The starting design was a 124-residue nanobody directed at a DUF1488 domain-containing protein from Rhizobium. It lay across the target's strands and reached the adjoining loops, using all three CDRs and part of its framework.

Target: MSLKFVTAFLRSSGENAMIILEEAGCNQIAVVDKQALLDVASPPRADETRLQENIELFCDIVRAKHCVKDIASDGRIHISAGDVSKWKSDPGHRH

Starting nanobody: QVQLVESGGGLVQPGGSLRLSCVASGFTASSVSGYYMGWFRQAPGKEREGLSLIDYFDPSDTSYSDSVKGRFTISRDNAKNTVYLQMNSLKPEDTAVYYCVANLFPSGKWKQYWGQGTQVTVSS

Modelled complex:
């Protein structure tokens, strides 16, 4: 059983996003930084549509990081532009 | 032991306003390293919808769904361990049970807690 998507929001503090996922009644909170939103597709955008159109890609990155315990000390999983670039360059993650 | 108690629901006419409150108890903020509070709602026959979250440790870190952005405002009073949802310009489609939610990271895993819900009815 993997983390299931619950909801996602744009954050007011920096045009980055928050994603909530759950597994067995526990949540996992992830943050998608602004540059990751800008880089995930063309043209560069950090709006709600960009977030929602790419939500499956972001959730897959969260699941991969959760699996290897790449989790900050406050419990959040961070998705950077580097994470997006690495994910998209992997032949196994072709979309 | 964690408890969330909502209040402030009721019947209101379209265009009206309500302020929901949620008091959290049964834990201390110093015992967790991650702490978000917020609001979800569920209308009859619809899936549960996330509305807004606020970071306890950074109150400027608020989040809103597009459906309520500009009409609803989340805020908090840390001294009272209370979160508020100010709902303006209410529409019949805002009719739902509104749930307070707390997401806590004491160690190792996030834990999610839900209140019992408060009914909001927007009807002409």
């Amino acid at each position: 059983m993997s983390l299931k998507f619950v909801t996602a929001f744009l954050r007011s503090s920096g045009e980055n996003a928050m994603i909530i996922l759950e597994e067995a009644g526990c949540n996992q909170i992830a943050v998608v930084d602004k540059q990751a939103l800008l880089d995930v597709a063309s043209p560069p955008r950090a709006d709600e549509t960009r977030l929602q159109e790419n939500i499956e890609l972001f959730c897959d990155i969260v699941r991969a990081k959760h699996c290897v315990k790449d989790i900050a000390s406050d419990g959040r999983i961070h998705i950077s532009a580097g994470d997006v670039s690495k994910w998209k360059s992997d032949p196994g993650h072709r979309h | 032991q964690v408890q969330l108690v909502e209040s402030g629901g009721g019947l209101v006419q379209p265009g009206g306003s309500l302020r929901l409150s949620c008091v959290a108890s049964g834990f201390t903020a110093s015992s967790v390293s991650g702490y978000y509070m917020g609001w979800f709602r569920q209308a009859p026959g619809k899936e549960r919808e996330g509305l807004s979250l606020i970071d306890y440790f950074d109150p400027s870190d608020t989040s809103y769904s597009d459906s309520v952005k500009g009409r609803f405002t989340i805020s908090r009073d840390n001294a009272k361990n209370t979160v508020y949802l100010q709902m303006n310009s209410l529409k019949p489609e805002d009719t739902a049970v509104y749930y307070c939610v707390a997401n806590l990271f004491p160690s190792g895993k996030w834990k999610q807690y839900w209140g019992q819900g408060t009914q909001v009815t927007v009807s002409s």

Numbering is sequential along each chain and follows no antibody scheme. In CDR1, Tyr36 rested on target Met18, Ile29 and Arg76. In CDR2, Leu53 met target Phe9 and Ile20, while Asp61 and Thr62 engaged target Arg11 and Ser12. CDR3 covered target Asn27 to Ile29 and the loop around Gly75, and framework Phe40 lay against target Val6 and Thr7.

Nothing was measured: the structures were computed, and every effect on binding reflects a prediction model's assessment of the interface.

## Mutant 1: Trp110→Asn

Trp110→Asn in CDR3 was computed to be unfavorable relative to the start. The tryptophan had covered target Asn27, Gln28, Ile29 and Gly75 and hydrogen-bonded to the Gly75 backbone. The mutant could not be placed reliably, perhaps because a small amide cannot span that surface.

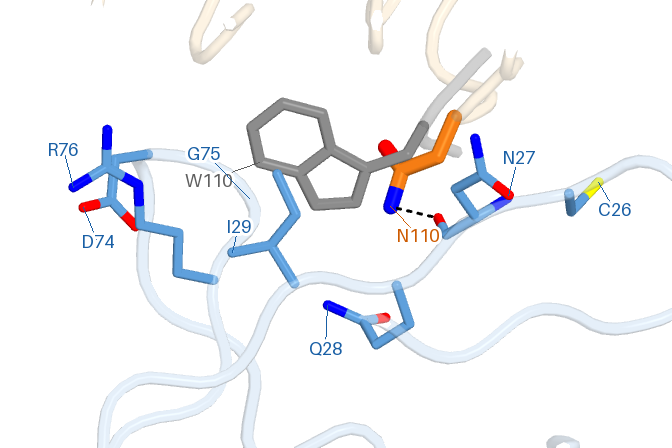
Binder Trp110→Asn, with the old side chain gray, the new one orange, and target residues including Asn27, Ile29 and Gly75 blue. These views use one predicted model apiece and draw its polar contacts as dashes; the text follows the consensus of the predictions, so the two can differ.

## Mutant 2: Gln112→Asn

Gln112→Asn in CDR3 gave a predicted loss. Glutamine had leaned on target Asn27. An amide one carbon shorter may have fallen out of reach, though the new geometry was uncertain.

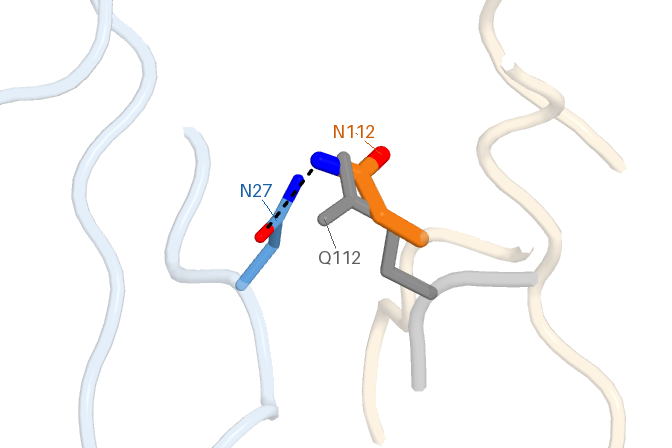
Binder Gln112→Asn beside target Asn27.

## Mutant 3: Tyr36→Trp + Trp110→Tyr

Tyr36→Trp + Trp110→Tyr was predicted to be very harmful. Both original rings had touched target Ile29, and each had made a hydrogen bond, Tyr36 to target Arg76 and Trp110 to target Gly75. No dependable pose emerged. The rings were apparently not interchangeable, but their separate effects were unresolved.

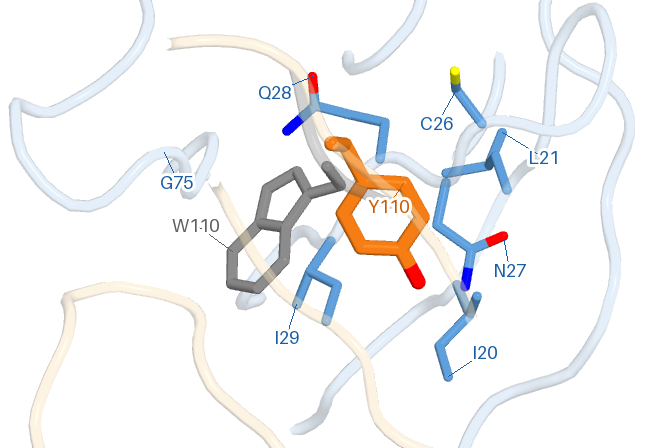
Binder Trp110→Tyr, laid onto the earlier design's pose, near target Asn27, Ile29 and Gly75.

## Mutant 4: Ala29→Phe

Ala29→Phe in CDR1 underperformed badly in silico. Alanine had made no lasting target contact and the mutant's placement was uncertain, so contacts did not explain the loss. A bulky ring might have disturbed the loop's shape.

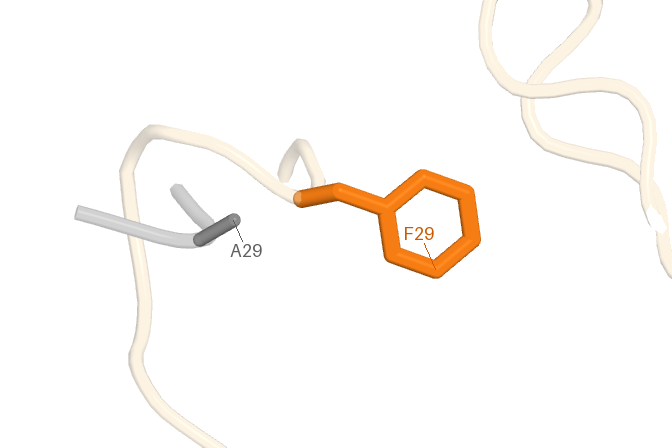
Binder Ala29→Phe, with no target residue near enough to draw.

## Mutant 5: Asn103→Leu

Asn103→Leu in CDR3 brought a predicted gain and became the running best. Asparagine had hydrogen-bonded to target Asn27 and rested on Ile29. Leucine only grazed those residues and target Ile20, while binder Gln112 picked up a hydrogen bond to Asn27. A nonpolar side chain plausibly suited the two strand isoleucines better.

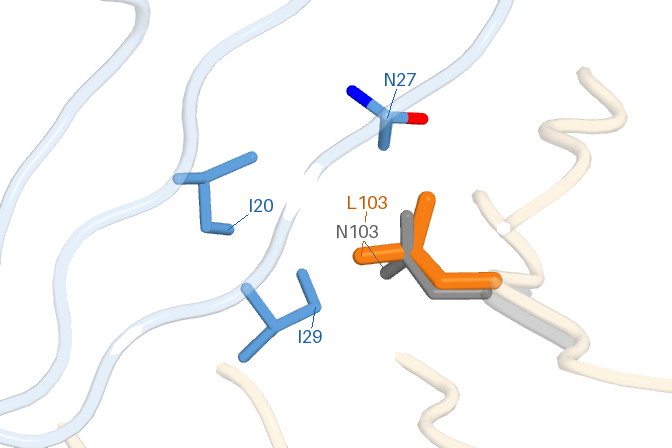
Binder Asn103→Leu among target Ile20, Asn27 and Ile29.

## Mutant 6: Asp61→Gly + Lys111→Phe

Asp61→Gly + Lys111→Phe outperformed the running best in silico, and both mutations were carried forward. In CDR2, glycine gave up the salt bridge to target Arg11, but binder Asp58 took it over, and binder Asp55 paired with target Arg76. In CDR3, lysine had brushed target Asn27, whereas phenylalanine settled against Cys26. Either a more flexible CDR2 or the new nonpolar contact could have helped; neither mutation was tried alone.

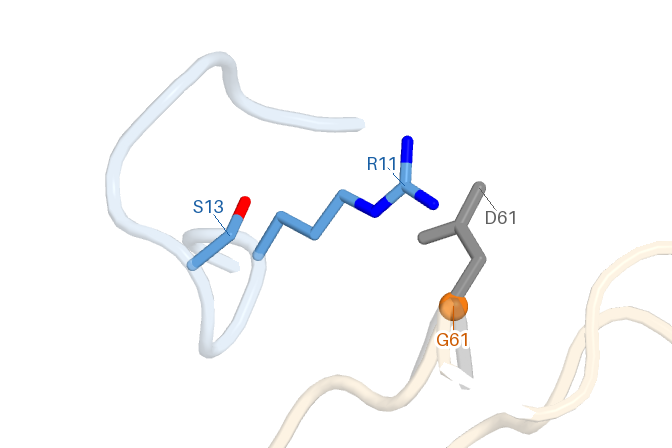
Binder Asp61→Gly near target Arg11 and Ser13.

## Mutant 7: Gly34→Arg + Tyr36→Ser

For Gly34→Arg + Tyr36→Ser in CDR1, the predicted effect was strongly negative. Glycine had no consistent target partner, while tyrosine had engaged target Met18, Ile29 and Arg76. With no trustworthy pose, loss of the ring could not be separated here from the arginine's added bulk and charge.

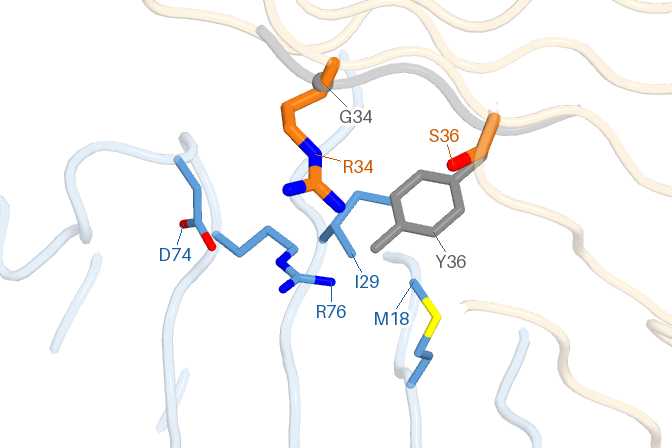
Binder Gly34→Arg + Tyr36→Ser with target Met18, Ile29, Asp74 and Arg76.

## Mutant 8: Phe105→Leu

Phe105→Leu in CDR3 was predicted to be harmless but no better, so phenylalanine stayed. The ring had lain on target Asp74 and Gly75, which leucine only skimmed. Binder Leu103 gained packing against target Ile29, while Asp55 lost its bridge to target Arg76, and these shifts may have balanced out.

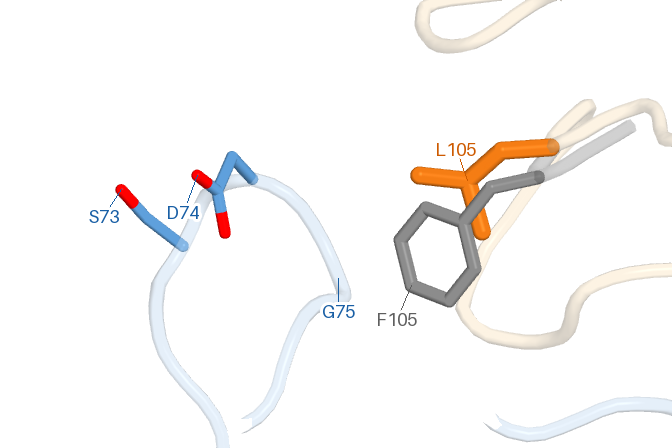
Binder Phe105→Leu beside target Ser73, Asp74 and Gly75.

## Mutant 9: Tyr36→Val + Phe105→Asn

Tyr36→Val + Phe105→Asn produced a large predicted loss. One ring had covered target Met18, Ile29 and Arg76, the other Asp74 and Gly75. The replacements could not be positioned with confidence, but removing both rings probably cost too much packing.

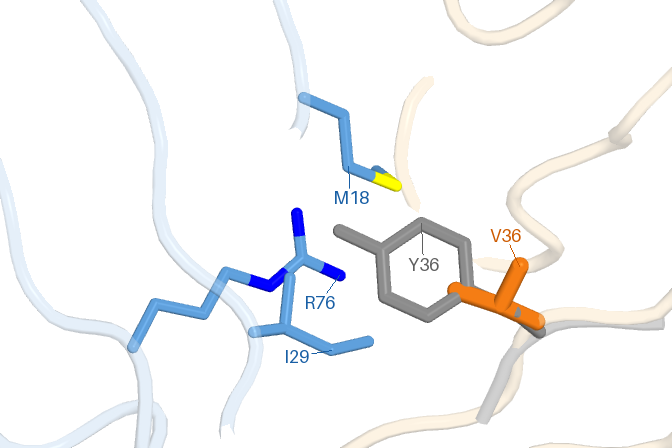
Binder Tyr36→Val with target Met18, Ile29 and Arg76.

## Mutant 10: Tyr36→Ser

Tyr36→Ser alone was computed to be highly unfavorable. Serine still hydrogen-bonded to target Arg76, but the packing against Met18, Ile29 and Arg76 was gone. This suggested that a hydroxyl was insufficient without the ring, and that this mutation could by itself account for mutant 7.

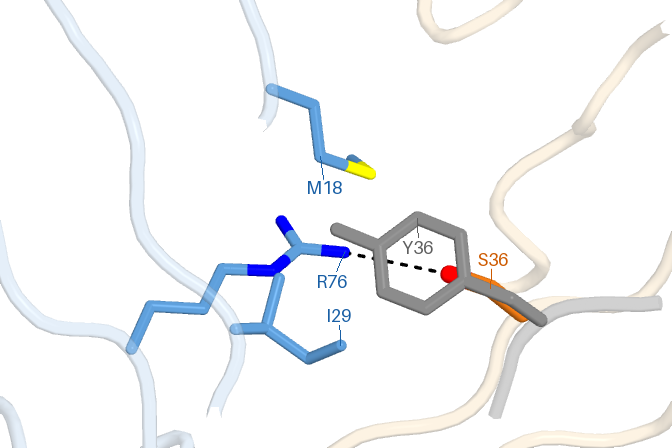
Binder Tyr36→Ser with target Met18, Ile29 and Arg76.

## Mutant 11: Ser33→Thr

Ser33→Thr in CDR1 was computed to be neutral and was not kept. Serine's initial hydrogen bond to the target Ser73 backbone had already faded to a light touch on Ser73 and Asp74. Threonine sat just as loosely, so its extra methyl seemed to matter little.

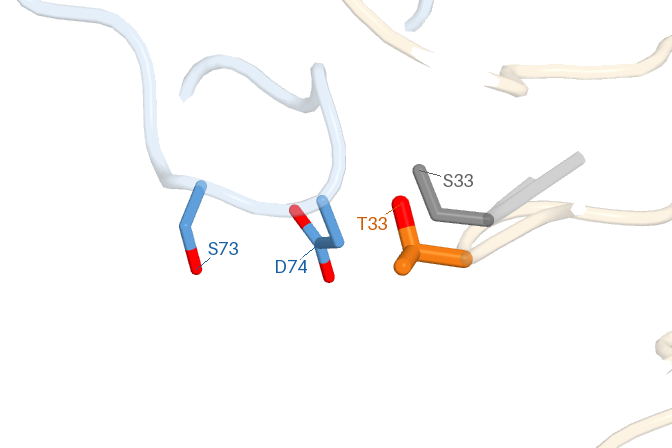
Binder Ser33→Thr near target Ser73 and Asp74.

## Mutant 12: Trp110→Arg

Trp110→Arg underperformed the running best by a wide margin in silico. Tryptophan had paired backbone to backbone with target Asn27, covered Asn27, Ile29 and Gly75, and hydrogen-bonded to the Gly75 backbone. Arginine yielded no reliable pose. Although long and able to donate hydrogen bonds, it lacks the broad indole face that this site appeared to prefer.

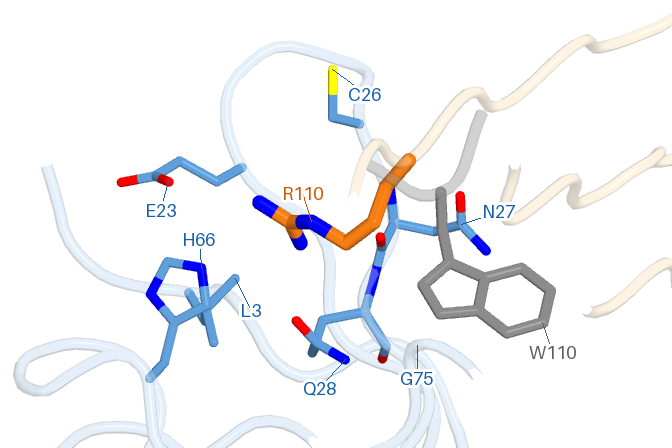
Binder Trp110→Arg with target residues including Cys26, Asn27, Gln28 and Gly75.

## Mutant 13: Asp58→Asn + Gly61→Glu

Asp58→Asn + Gly61→Glu in CDR2 left predicted binding about unchanged, and neither was retained. Position 58 let go of target Arg11, while Glu61 formed a salt bridge to it and a hydrogen bond to target Ser13. Binder Asp55 lost its bridge to target Arg76. Apparently either position could supply Arg11 with an acid.

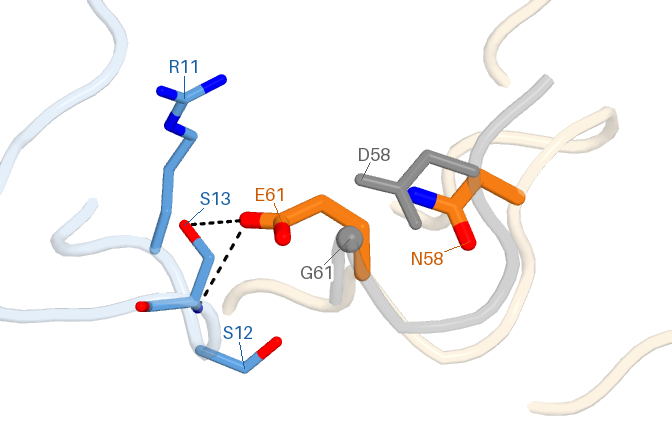
Binder Asp58→Asn + Gly61→Glu with target Arg11, Ser12 and Ser13.

## Mutant 14: Asp55→Gln

Asp55→Gln in CDR2 was predicted to be harmful. A salt bridge with target Arg76 gave way to a glancing contact. The lost charge may have mattered, but the bridge had also vanished in mutants 8 and 13 without a net cost, so it was an incomplete explanation.

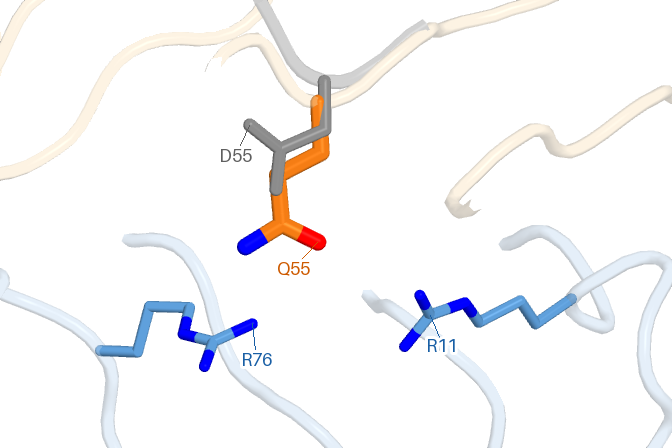
Binder Asp55→Gln with target Arg11 and Arg76.

## Mutant 15: Gln112→Leu

The predicted effect of Gln112→Leu was positive, making this mutant the running best. Glutamine had hydrogen-bonded to target Glu22 and leaned on Asn27, whereas leucine bonded to Asn27 through its backbone. Binder Leu103 gained packing on target Ile29, Trp110 reached target Arg76, and the backbone of framework Asp66 bonded to target Glu48, although the Asp55 bridge disappeared. The benefit may therefore have come from the wider interface settling differently.

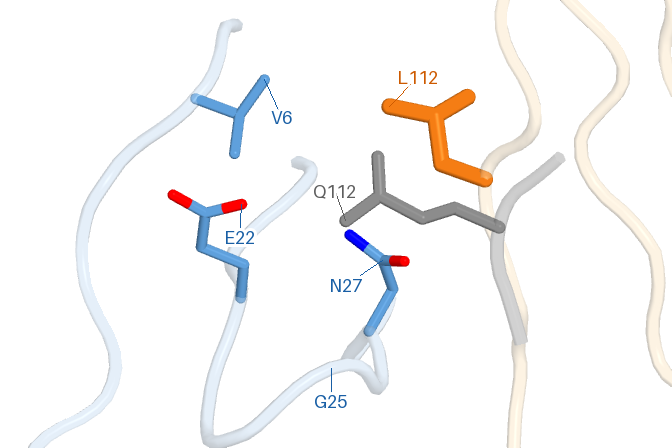
Binder Gln112→Leu with target Val6, Glu22, Gly25 and Asn27.

## Mutant 16: Thr62→Leu + Leu103→Asp

A large predicted loss followed Thr62→Leu + Leu103→Asp. In CDR2, Leu62 kept the backbone hydrogen bonds to target Ser12 but lacked the one from threonine's hydroxyl. Asp103 traded packing on target Ile20 and Ile29 for a hydrogen bond to Asn27. A charge beside two isoleucines was probably costly, but the missing hydroxyl could also have contributed.

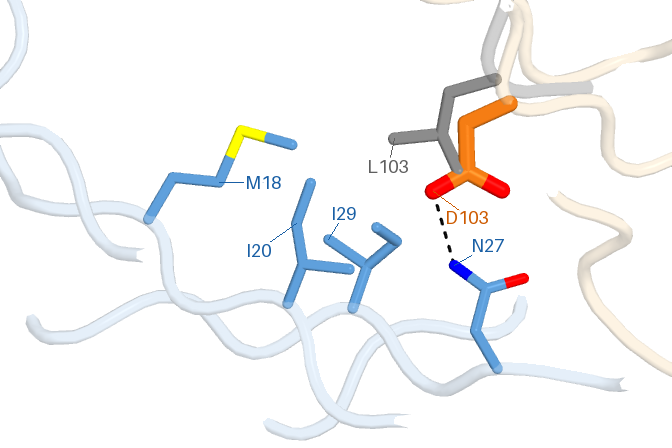
Binder Leu103→Asp among target Met18, Ile20, Asn27 and Ile29.

## Mutant 17: Leu112→Phe

Leu112→Phe was computed to be unfavorable. The ring reached target Ile20 and Asn27, but the backbone hydrogen bond to Asn27 was lost. Binder Tyr36 regained packing on target Ile29, while Phe111 left target Cys26 and Asp66 lost its bond to target Glu48. The larger side chain may have displaced its neighbors.

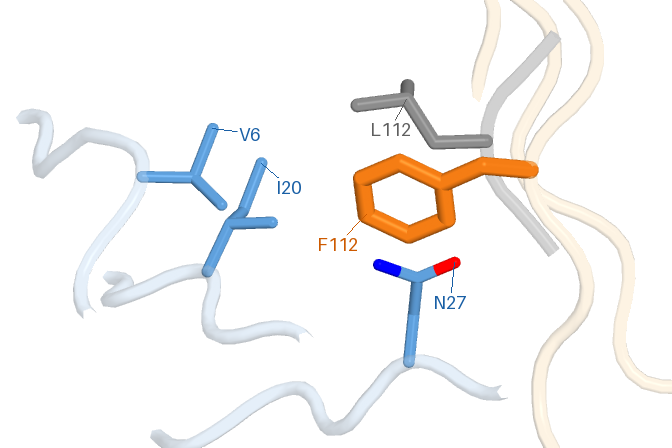
Binder Leu112→Phe with target Val6, Ile20 and Asn27.

## Mutant 18: Phe105→Tyr

Phe105→Tyr roughly matched the running best in silico and was not adopted. Both rings lay on target Asp74 and Gly75, and the added hydroxyl found no new partner.

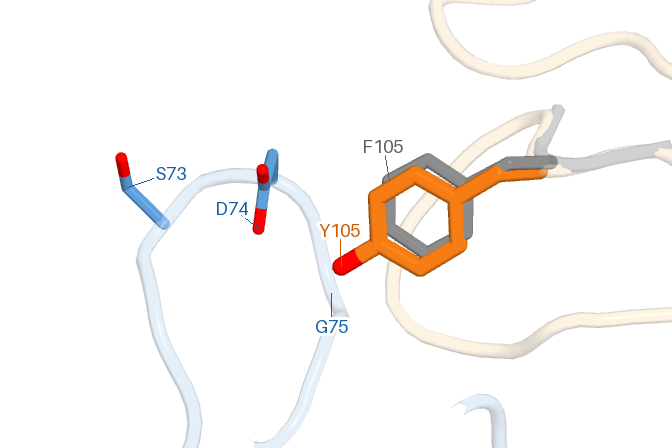
Binder Phe105→Tyr beside target Ser73, Asp74 and Gly75.

## The final design

The overall best was mutant 15, carrying Asp61→Gly + Asn103→Leu + Lys111→Phe + Gln112→Leu. It far outperformed the start in silico, and its interface was predicted with confidence.

Final nanobody: QVQLVESGGGLVQPGGSLRLSCVASGFTASSVSGYYMGWFRQAPGKEREGLSLIDYFDPSGTSYSDSVKGRFTISRDNAKNTVYLQMNSLKPEDTAVYYCVALLFPSGKWFLYWGQGTQVTVSS

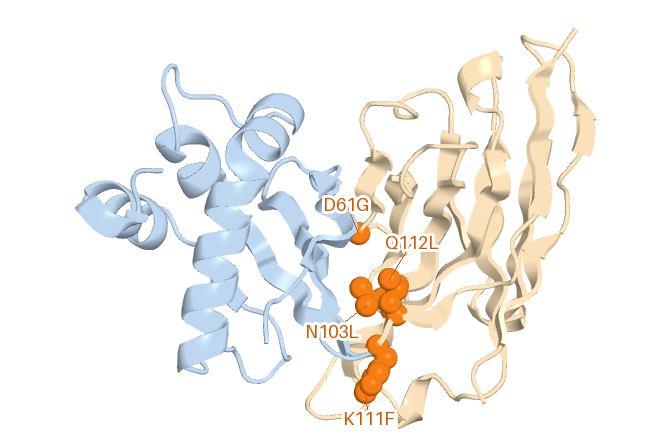
The whole final complex, with the target pale blue, the binder pale orange, and side chains that differ from the start as orange spheres.

## What the predictions favored

The predictions favored two aromatic anchors on the binder: Tyr36 against target Met18 and Arg76, and Trp110 across target Asn27, Ile29, Gly75 and Arg76. Nearby they preferred medium-sized nonpolar side chains, with Leu103 on target Ile20 and Ile29 and Leu112 beside target Asn27. Phe111 on target Cys26 was favored together with Gly61.

The preferred CDR2 contacts were more polar, with an acid at 58 or 61 for target Arg11, Thr62 bonded to target Ser12, and aspartate rather than glutamine at 55. Binder Phe40 and Leu53 covered the target strand from Val6 to Phe9 but were never varied. Position 105 tolerated leucine or tyrosine, and position 33 threonine.

The changes to avoid, by these predictions, were shrinking Tyr36, replacing Trp110, placing a bulky ring at 29, using asparagine or phenylalanine at 112, and combining an acid at 103 with leucine at 62.